Side-chain preferences of a nanobody directed at FliT

The target is FliT, a flagellar protein from Pseudomonas. Its site is a largely helical surface, where hydrophobic side chains lie among charged ones beside a short, glycine-containing loop.

Target sequence: MATIVVRINQLRGQLEQALVEQDWEAIGRLDLDCRLAVDVAMQEAPGGETELTFALQNLLKTYKALIAATTAERSAIAVELTQAQRADKAAKVYQLFG

Starting nanobody sequence: QVQLVESGGGLVQPGGSLRLSCAASGRFFFVYSINWVRQPPGKGLEWVSGINPYGDNTVYADSVEGRFTIIRDNDKKMVYLQMTSLKTEDTAVYYCAKDLLFLSGFSGDFDSEGQGTQVTVSS

The predicted pose of the binder on its target:
């Protein structure tokens, strides 16, 4: 439990640094890591709810800043992440029916 | 885990209005984006609208933009879909579904467990 909160906070810091550096590839990888870490945290038994709530709230603040920055920057990473995710899904659907 | 229950459907005439409700229970509702999806008769799921965790960014499918409004109330753990200017094409079972993050897009696995709420638009 405590280690997953530490992990979430570490990933948040890494996201923030990657945004400062405009490292869009790292942001994409960190986004997937964040999703996995939050999923793990949600499956853990209740007990550390105050620390987890705080970590999740801070992660959401970072995500709000990330989205605002990508909107302001005509972000190649927002388009790249969205188009890569959509293209990958489209490619898989095509293979299933092709 | 967050559980979602839809309500507010019914029979309306074209041009009519309905407000659908999505009631949440469970832990950490505030971390989820919430989406409305619908299943027209004999067809697959169609995404309708989404709202971010804070409620300050909303998106709509082209077919409903300008007619539908998604709203959330985190204190009450509720999401609403206000539908106006309804068309026969809006006839469907409507579901609300949760997703955790925006950047990676949908996981492809909407965590909707509700039975949905039927909307029927007919003259």
């Amino acid at each position: 439990m405590a280690t997953i909160v530490v992990r979430i906070n570490q990933l948040r810091g890494q996201l923030e640094q990657a945004l400062v550096e405009q490292d869009w590839e790292a942001i994409g990888r960190l986004d997937l890591d964040c999703r996995l870490a939050v999923d793990v945290a949600m499956q853990e038994a209740p007990g550390g709810e105050t620390e987890l709530t705080f970590a999740l709230q801070n992660l959401l603040k970072t995500y709000k800043a990330l989205i605002a920055a990508t909107t302001a920057e005509r972000s190649a990473i927002a388009v790249e992440l969205t188009q890569a995710q959509r293209a990958d899904k489209a490619a898989k659907v095509y293979q299933l029916f092709g | 885990q967050v559980q979602l229950v839809e309500s507010g459907g019914g029979l309306v005439q074209p041009g009519g209005s309905l407000r659908l409700s999505c009631a949440a229970s469970g832990r950490f509702f505030f971390v989820y984006s919430i989406n409305w999806v619908r299943q027209p008769p004999g067809k697959g799921l169609e995404w309708v609208s989404g709202i971010n965790p804070y409620g300050d960014n909303t998106v709509y499918a082209d077919s409903v933009e300008g007619r539908f409004t998604i709203i959330r109330d985190n204190d009450k753990k509720m999401v609403y879909l206000q539908m106006t200017s309804l068309k026969t094409e809006d006839t469907a079972v409507y579901y609300c579904a949760k997703d955790l993050l925006f950047l990676s897009g949908f996981s492809g696995d909407f965590d909707s467990e509700g039975q949905g709420t039927q909307v029927t638009v007919s003259s």

Every structure and outcome here is predicted, and none comes from measurement. Residues are numbered sequentially along each chain, without an antibody numbering scheme.

Initially, binder Phe28, Phe30 and Val31 gather around target Leu56, Tyr54 lies against target Leu60 and Lys64, and the third binding loop approaches target Asp31 and Arg35. Each step mutates the baseline, the best nanobody so far, and its mutations are kept only if they improve on it.

The first step examines L101K/L103R/S107Y, and the prediction is reduced binding. Binder Leu103 had rested against target Asp31 and Leu66, while Leu101 grazed target Tyr63. Charging both leucines may spoil nonpolar contact, but the variant cannot be placed reliably enough to tell.

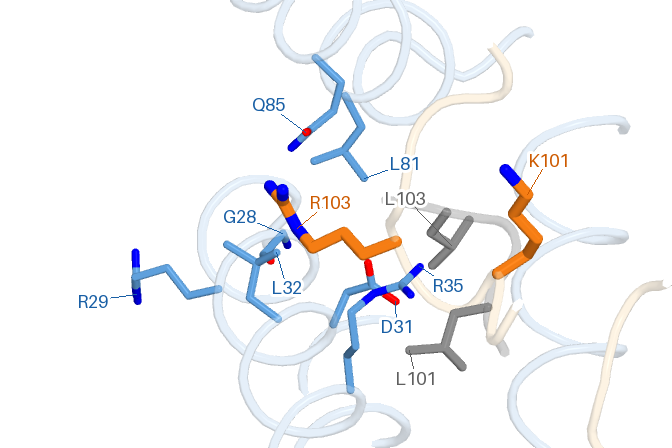
L103R and L101K, overlaid on the earlier pose near target Asp31, Leu32 and Arg35, with old side chains gray, new ones orange and target residues blue. Dashes in these pictures mark polar contacts in a single prediction; the text goes by what most predictions agree on, which may be fewer bonds.

The R27Y/P53A/S107D variant is expected to bind about as well as the baseline. Binder residue 27 exchanges a salt bridge with target Glu49 for packing on Gly47 and Gly48 and a hydrogen bond to Thr53. Binder Ala53 loses the proline's contact with target Leu60, and in the shifted pose these changes may cancel.

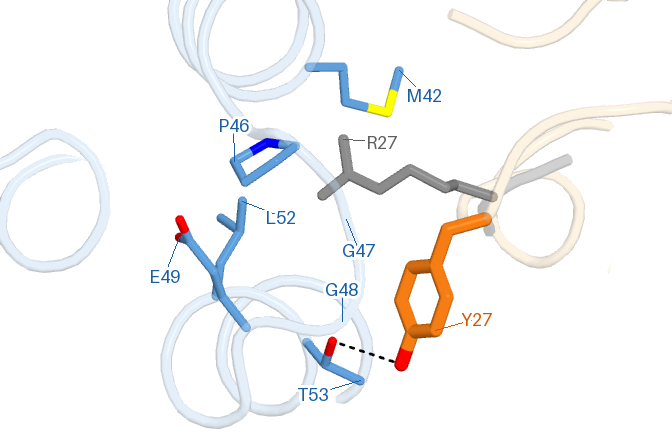
R27Y beside target Gly47, Gly48, Glu49 and Thr53.

V31A/S107G seems to leave predicted affinity intact. Shortening binder Val31 removes its packing against target Met42 and Leu56, while Ser107 had only brushed target Arg35. The pose adjusts, and the valine appears dispensable in this setting.

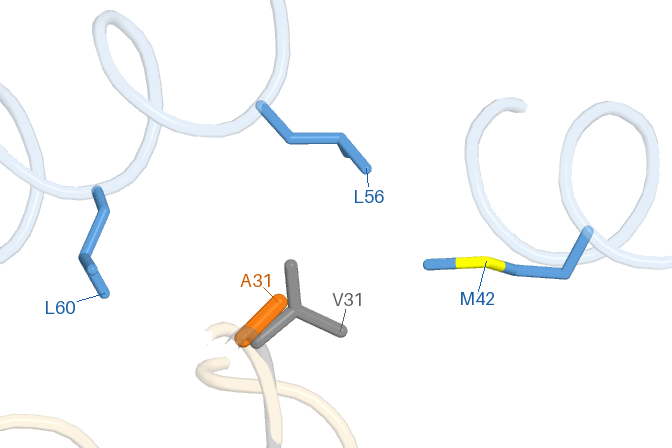
V31A with target Met42, Leu56 and Leu60.

For Y54R/L103F/F106Y, the prediction is weaker binding. Binder Tyr54 had lain against target Leu60 and Lys64, where arginine could bring like charges together. The larger ring at binder position 103 might also fit poorly by target Leu66, but without a dependable pose both explanations are tentative.

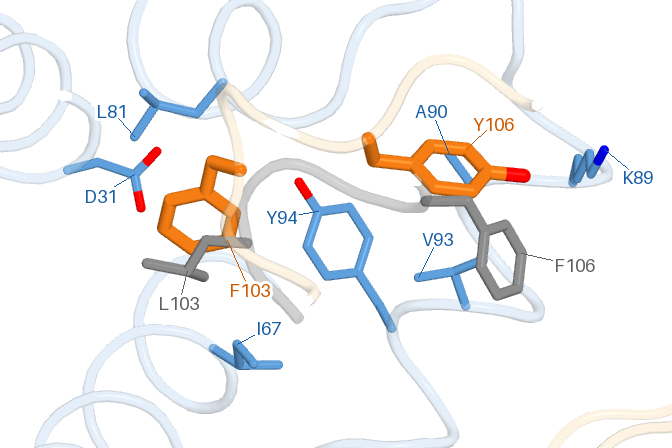
L103F and F106Y with target Asp31, Ile67, Val93 and Tyr94.

The R27F/L101H/F102A variant is expected to be less able to bind. Phenylalanine cannot reproduce the salt bridge from binder Arg27 to target Glu49, although losing that bridge was tolerated earlier. The other two positions had little contact, and the new pose is uncertain, leaving the decline unexplained.

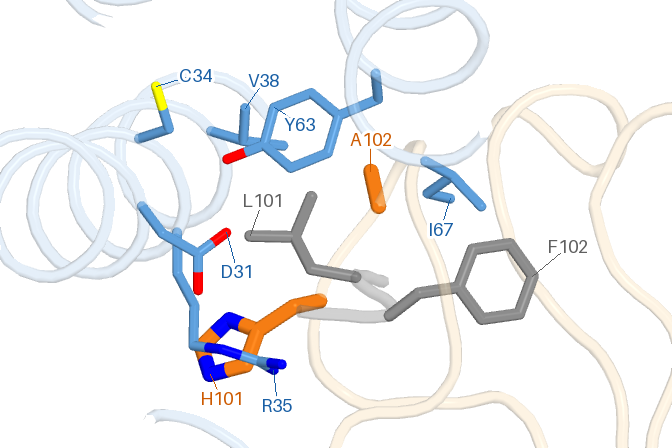
F102A and L101H, overlaid on the earlier pose near target Arg35, Val38 and Tyr63.

R27K/S104T appears to preserve computed affinity. Binder Lys27 retains the salt bridge to target Glu49, and Thr104 still hydrogen-bonds to target Asp31, though no longer to Arg35. Conserving the charge and the hydroxyl probably cushions the change.

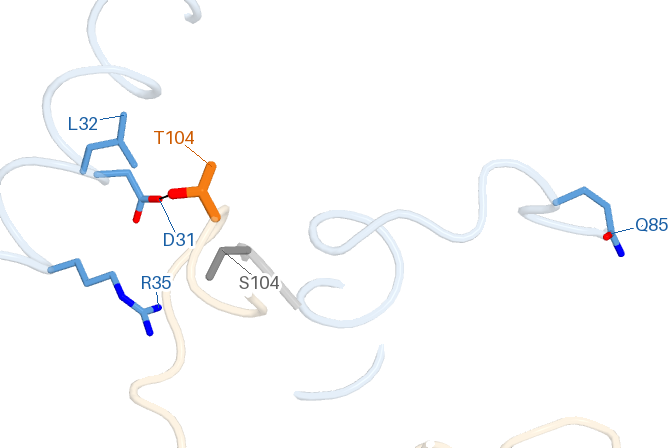
S104T beside target Asp31, Leu32 and Arg35.

With Y32T/S107T, the prediction is reduced binding. Binder Tyr32 and Ser107 had only skimmed target Met42 and Arg35, respectively, and no reliable pose emerges. Such light contacts do not explain the loss, which might instead involve the shape of the binder's loops.

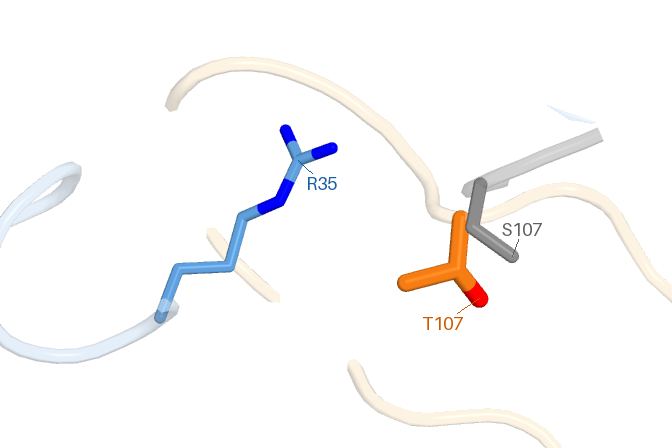
S107T near target Arg35.

The R27H/F28Y/Y54F variant is expected to bind better, and it becomes the baseline. Binder Tyr28 keeps the ring's packing against target Met42, Leu52, Thr53 and Leu56, and adds hydrogen bonds to Glu49 and the backbone of Gly48 and Glu49. Tyrosine plausibly suits a hydrophobic surface with a polar rim. Binder His27 gives up the salt bridge and settles against target Gly47.

Meanwhile, binder Phe54 loses a hydrogen bond to the target Lys61 backbone, keeps Leu60 and Lys64, and reaches Phe97 as the pose moves. No single mutation can be assigned the gain.

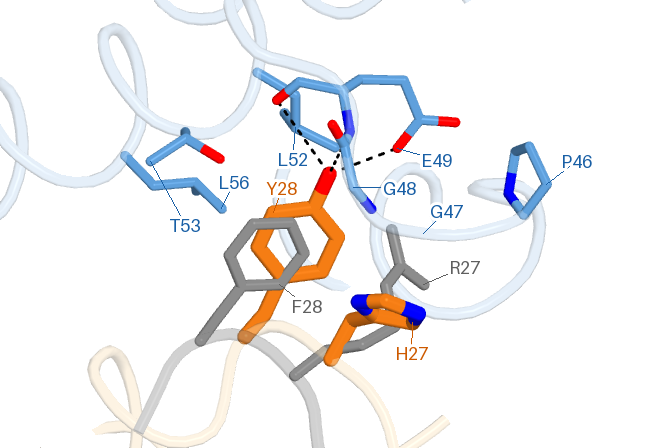
F28Y and R27H with target Gly47, Gly48, Glu49 and Leu56.

N57W/F102L seems to leave modelled affinity unchanged. Binder Trp57 loses the asparagine's contacts with target Gln95 through Phe97, and Leu102 retains only target Tyr63 from the phenylalanine's broader patch. New packing by binder Leu100 and Leu101, on target Asp39 and Val38 respectively, may compensate.

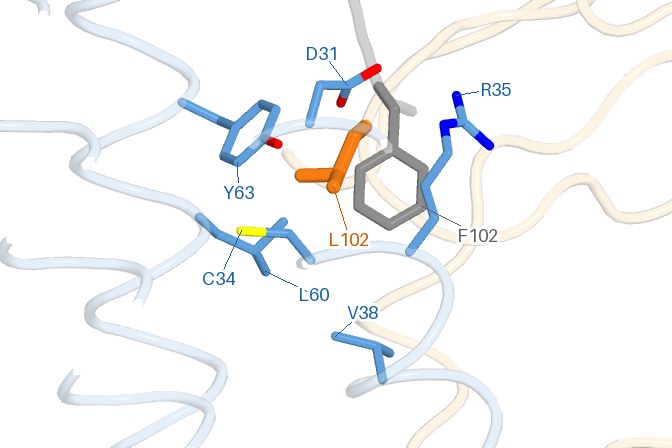
F102L among target Cys34, Arg35, Val38 and Tyr63.

For S104L/F106L, the prediction is essentially unaltered binding. Binder Leu104 keeps its backbone hydrogen bond to target Asp31 and adds packing against Leu32, Leu81 and Gln85. This may be offset at binder position 106, which trades packing on target Leu96 for glancing contacts.

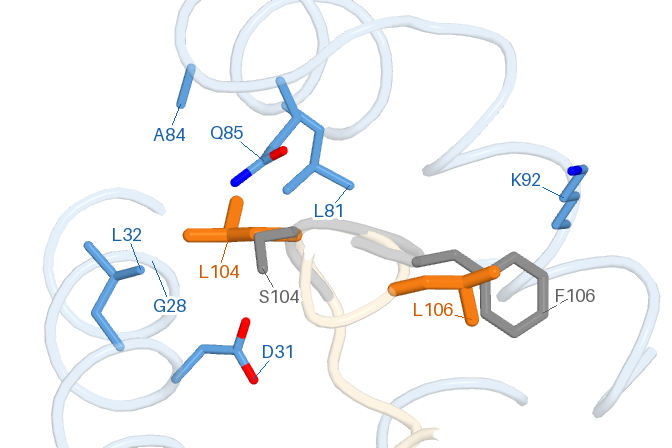
S104L and F106L with target Asp31, Leu32, Leu81, Gln85 and Lys92.

The L101S/S104F variant is expected to be better able to bind, and both mutations are carried forward. Binder residue 101 releases target Leu96 and Phe97, while residue 104 exchanges its bond to target Asp31 for packing on Gln85. In the altered pose, binder Leu100 reaches target Asp39 and binder Phe102 reaches target Leu60. The benefit may come from this reseating of the loop, despite contacts lost elsewhere.

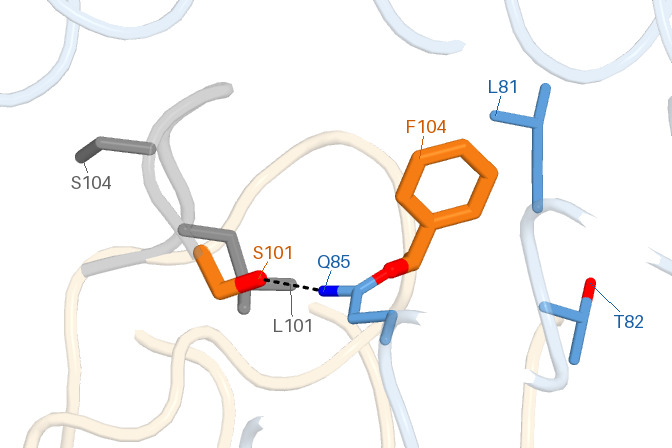
S104F and L101S with target Leu81, Thr82 and Gln85, the old binder overlaid on the new pose.

H27R/F104S/S107G seems to diminish predicted affinity sharply. Binder Arg27 still meets target Gly47, but neighbouring Tyr28 no longer does, and Ser104 only grazes target Gln85. New contacts with target Lys89 and Val93 apparently fail to compensate, although these modest changes hardly explain so large a loss.

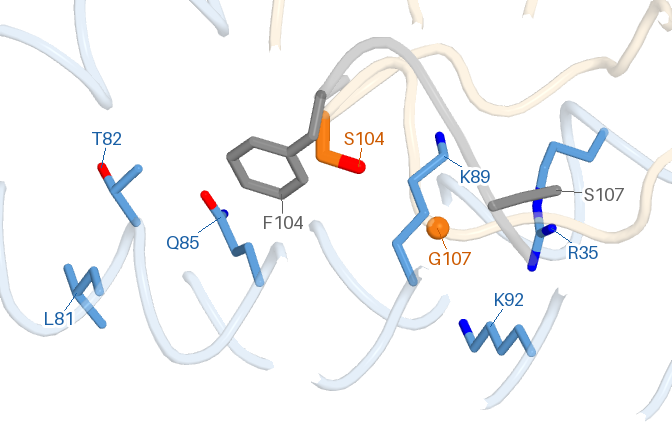
F104S and S107G with target Arg35, Gln85, Lys89 and Lys92.

With H27R/F102R, the prediction is greatly reduced binding. Binder Phe102 had covered target Arg35, Val38, Leu60 and Tyr63. Arginine abandons that packing for a salt bridge to target Asp31, close to the like charge of Arg35. Binder Arg27 barely reaches the target loop, and Tyr28 loses its hydrogen bonds to target Glu49, so both regions may contribute.

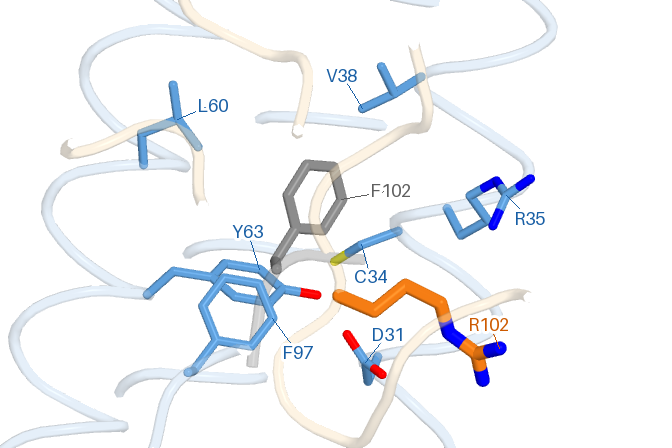
F102R among target Asp31, Arg35, Val38 and Tyr63.

The F106R/G108Y variant is expected to bind much as the baseline does. Binder residue 106 loses its packing on target Lys89 while Tyr108 takes it up, suggesting that one ring substitutes for another.

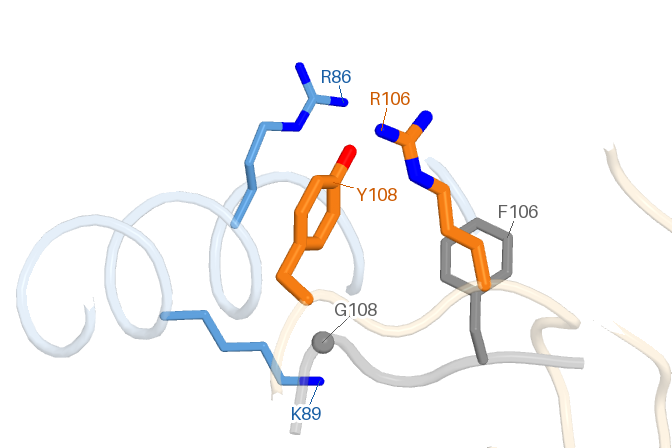
G108Y and F106R near target Arg86 and Lys89, the old binder overlaid on the new pose.

S101R/L103I appears to leave computed affinity intact. Binder Ile103 preserves the leucine's hydrophobic contact with target Tyr63 and Leu66. Binder Arg101 lies against target Arg35, where added packing may balance charge repulsion.

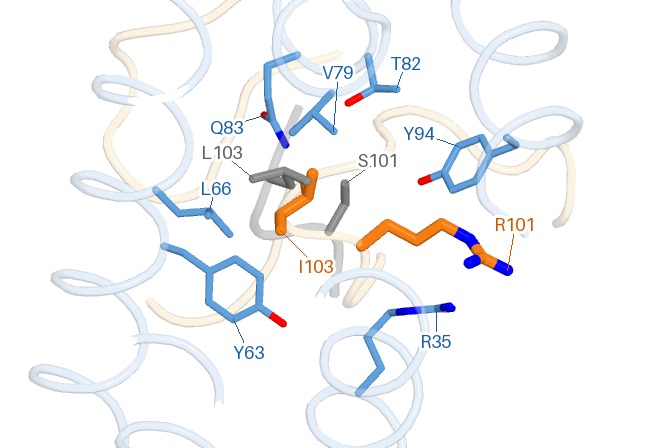
L103I and S101R with target Arg35, Tyr63 and Leu66.

For H27R/F104P, the prediction is much weaker binding. Binder Arg27 leaves target Gly47 for a hydrogen bond to Thr53, and binder Pro104 loses the ring's contact with target Gln85. As the pose moves, binder Tyr28 also loses a hydrogen bond to target Glu49. H27R has now accompanied three large losses, which suggests a poor fit beside Tyr28, although none of these steps isolates it.

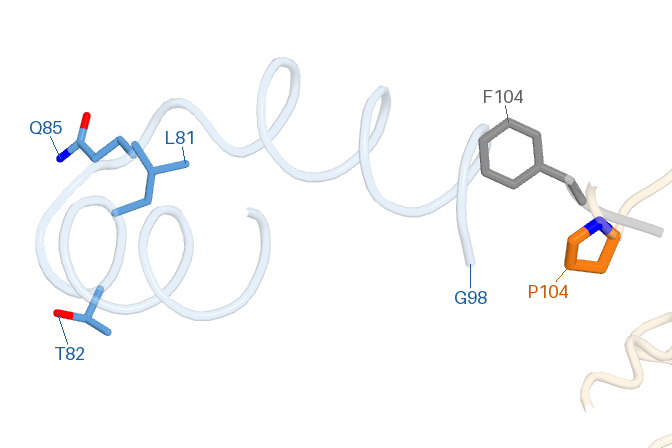
F104P with target Leu81, Thr82 and Gln85.

The P53V/G105P variant is expected to bind better, and the pair enters the baseline. Direct contacts do not explain this, since binder Val53 touches target Leu60 less than proline did, and residue 105 has no stable contact before or after. The effect may come through backbone conformation, as binder His27 gains target Gly48 and binder Phe54 gains target Ile67.

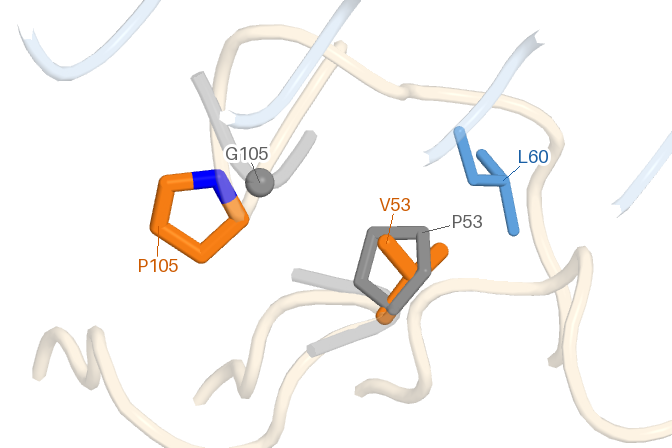
P53V and G105P with target Leu60.

V31L/F102V/F104V seems to diminish modelled affinity greatly. Binder Val102 keeps target Val38 and gains Met42, but gives up Arg35, Leu60 and Tyr63. Binder Leu31 extends to target Leu60, and Val104 meets target Ile67, whereas Phe104 had no lasting contact in this baseline. The nanobody also moves, parting its Tyr28 from target Gly47 and Glu49, and these losses probably outweigh the new packing.

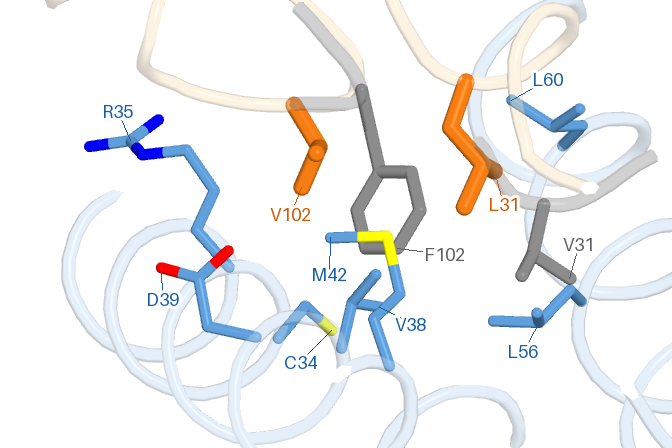
F102V and V31L with target Arg35, Val38, Met42, Leu56 and Leu60.

The best design overall is therefore R27H/F28Y/P53V/Y54F/L101S/S104F/G105P. It is predicted to bind far better than the starting nanobody, with a confidently modelled interface.

Final nanobody sequence: QVQLVESGGGLVQPGGSLRLSCAASGHYFFVYSINWVRQPPGKGLEWVSGINVFGDNTVYADSVEGRFTIIRDNDKKMVYLQMTSLKTEDTAVYYCAKDLSFLFPFSGDFDSEGQGTQVTVSS

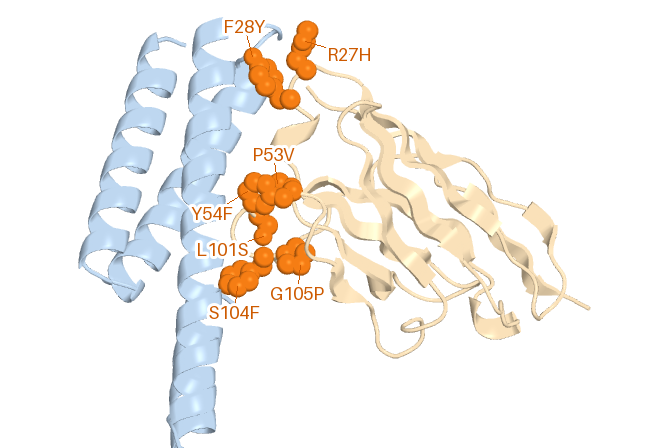
The whole final complex, with the target pale blue, the binder pale orange and side chains that differ from the start as orange spheres.

Against this target, the predictions favor a mainly hydrophobic binding face with a polar anchor at its edge. Binder Tyr28 provides both, packing near target Met42 and Leu56 while hydrogen-bonding to Glu49. Binder His27 rests on the target's glycine loop, and binder Phe30, Val31 and Tyr32 extend the nonpolar patch. Phenylalanine is favored at binder positions 54 and 102, both meeting target Leu60 and Tyr63. Aliphatic side chains complete the interface, with binder Leu100 on target Val38 and either leucine or isoleucine at binder position 103 by target Leu66.

The predictions disfavor variants that restore Arg27 beside binder Tyr28, place arginine at binder positions 54, 102 or 103, or shrink residue 102 to valine or alanine. These preferences are inferred from combined mutations, but every large predicted loss coincides with binder Tyr28 losing some of its hold on the target loop, making that the contact most worth preserving.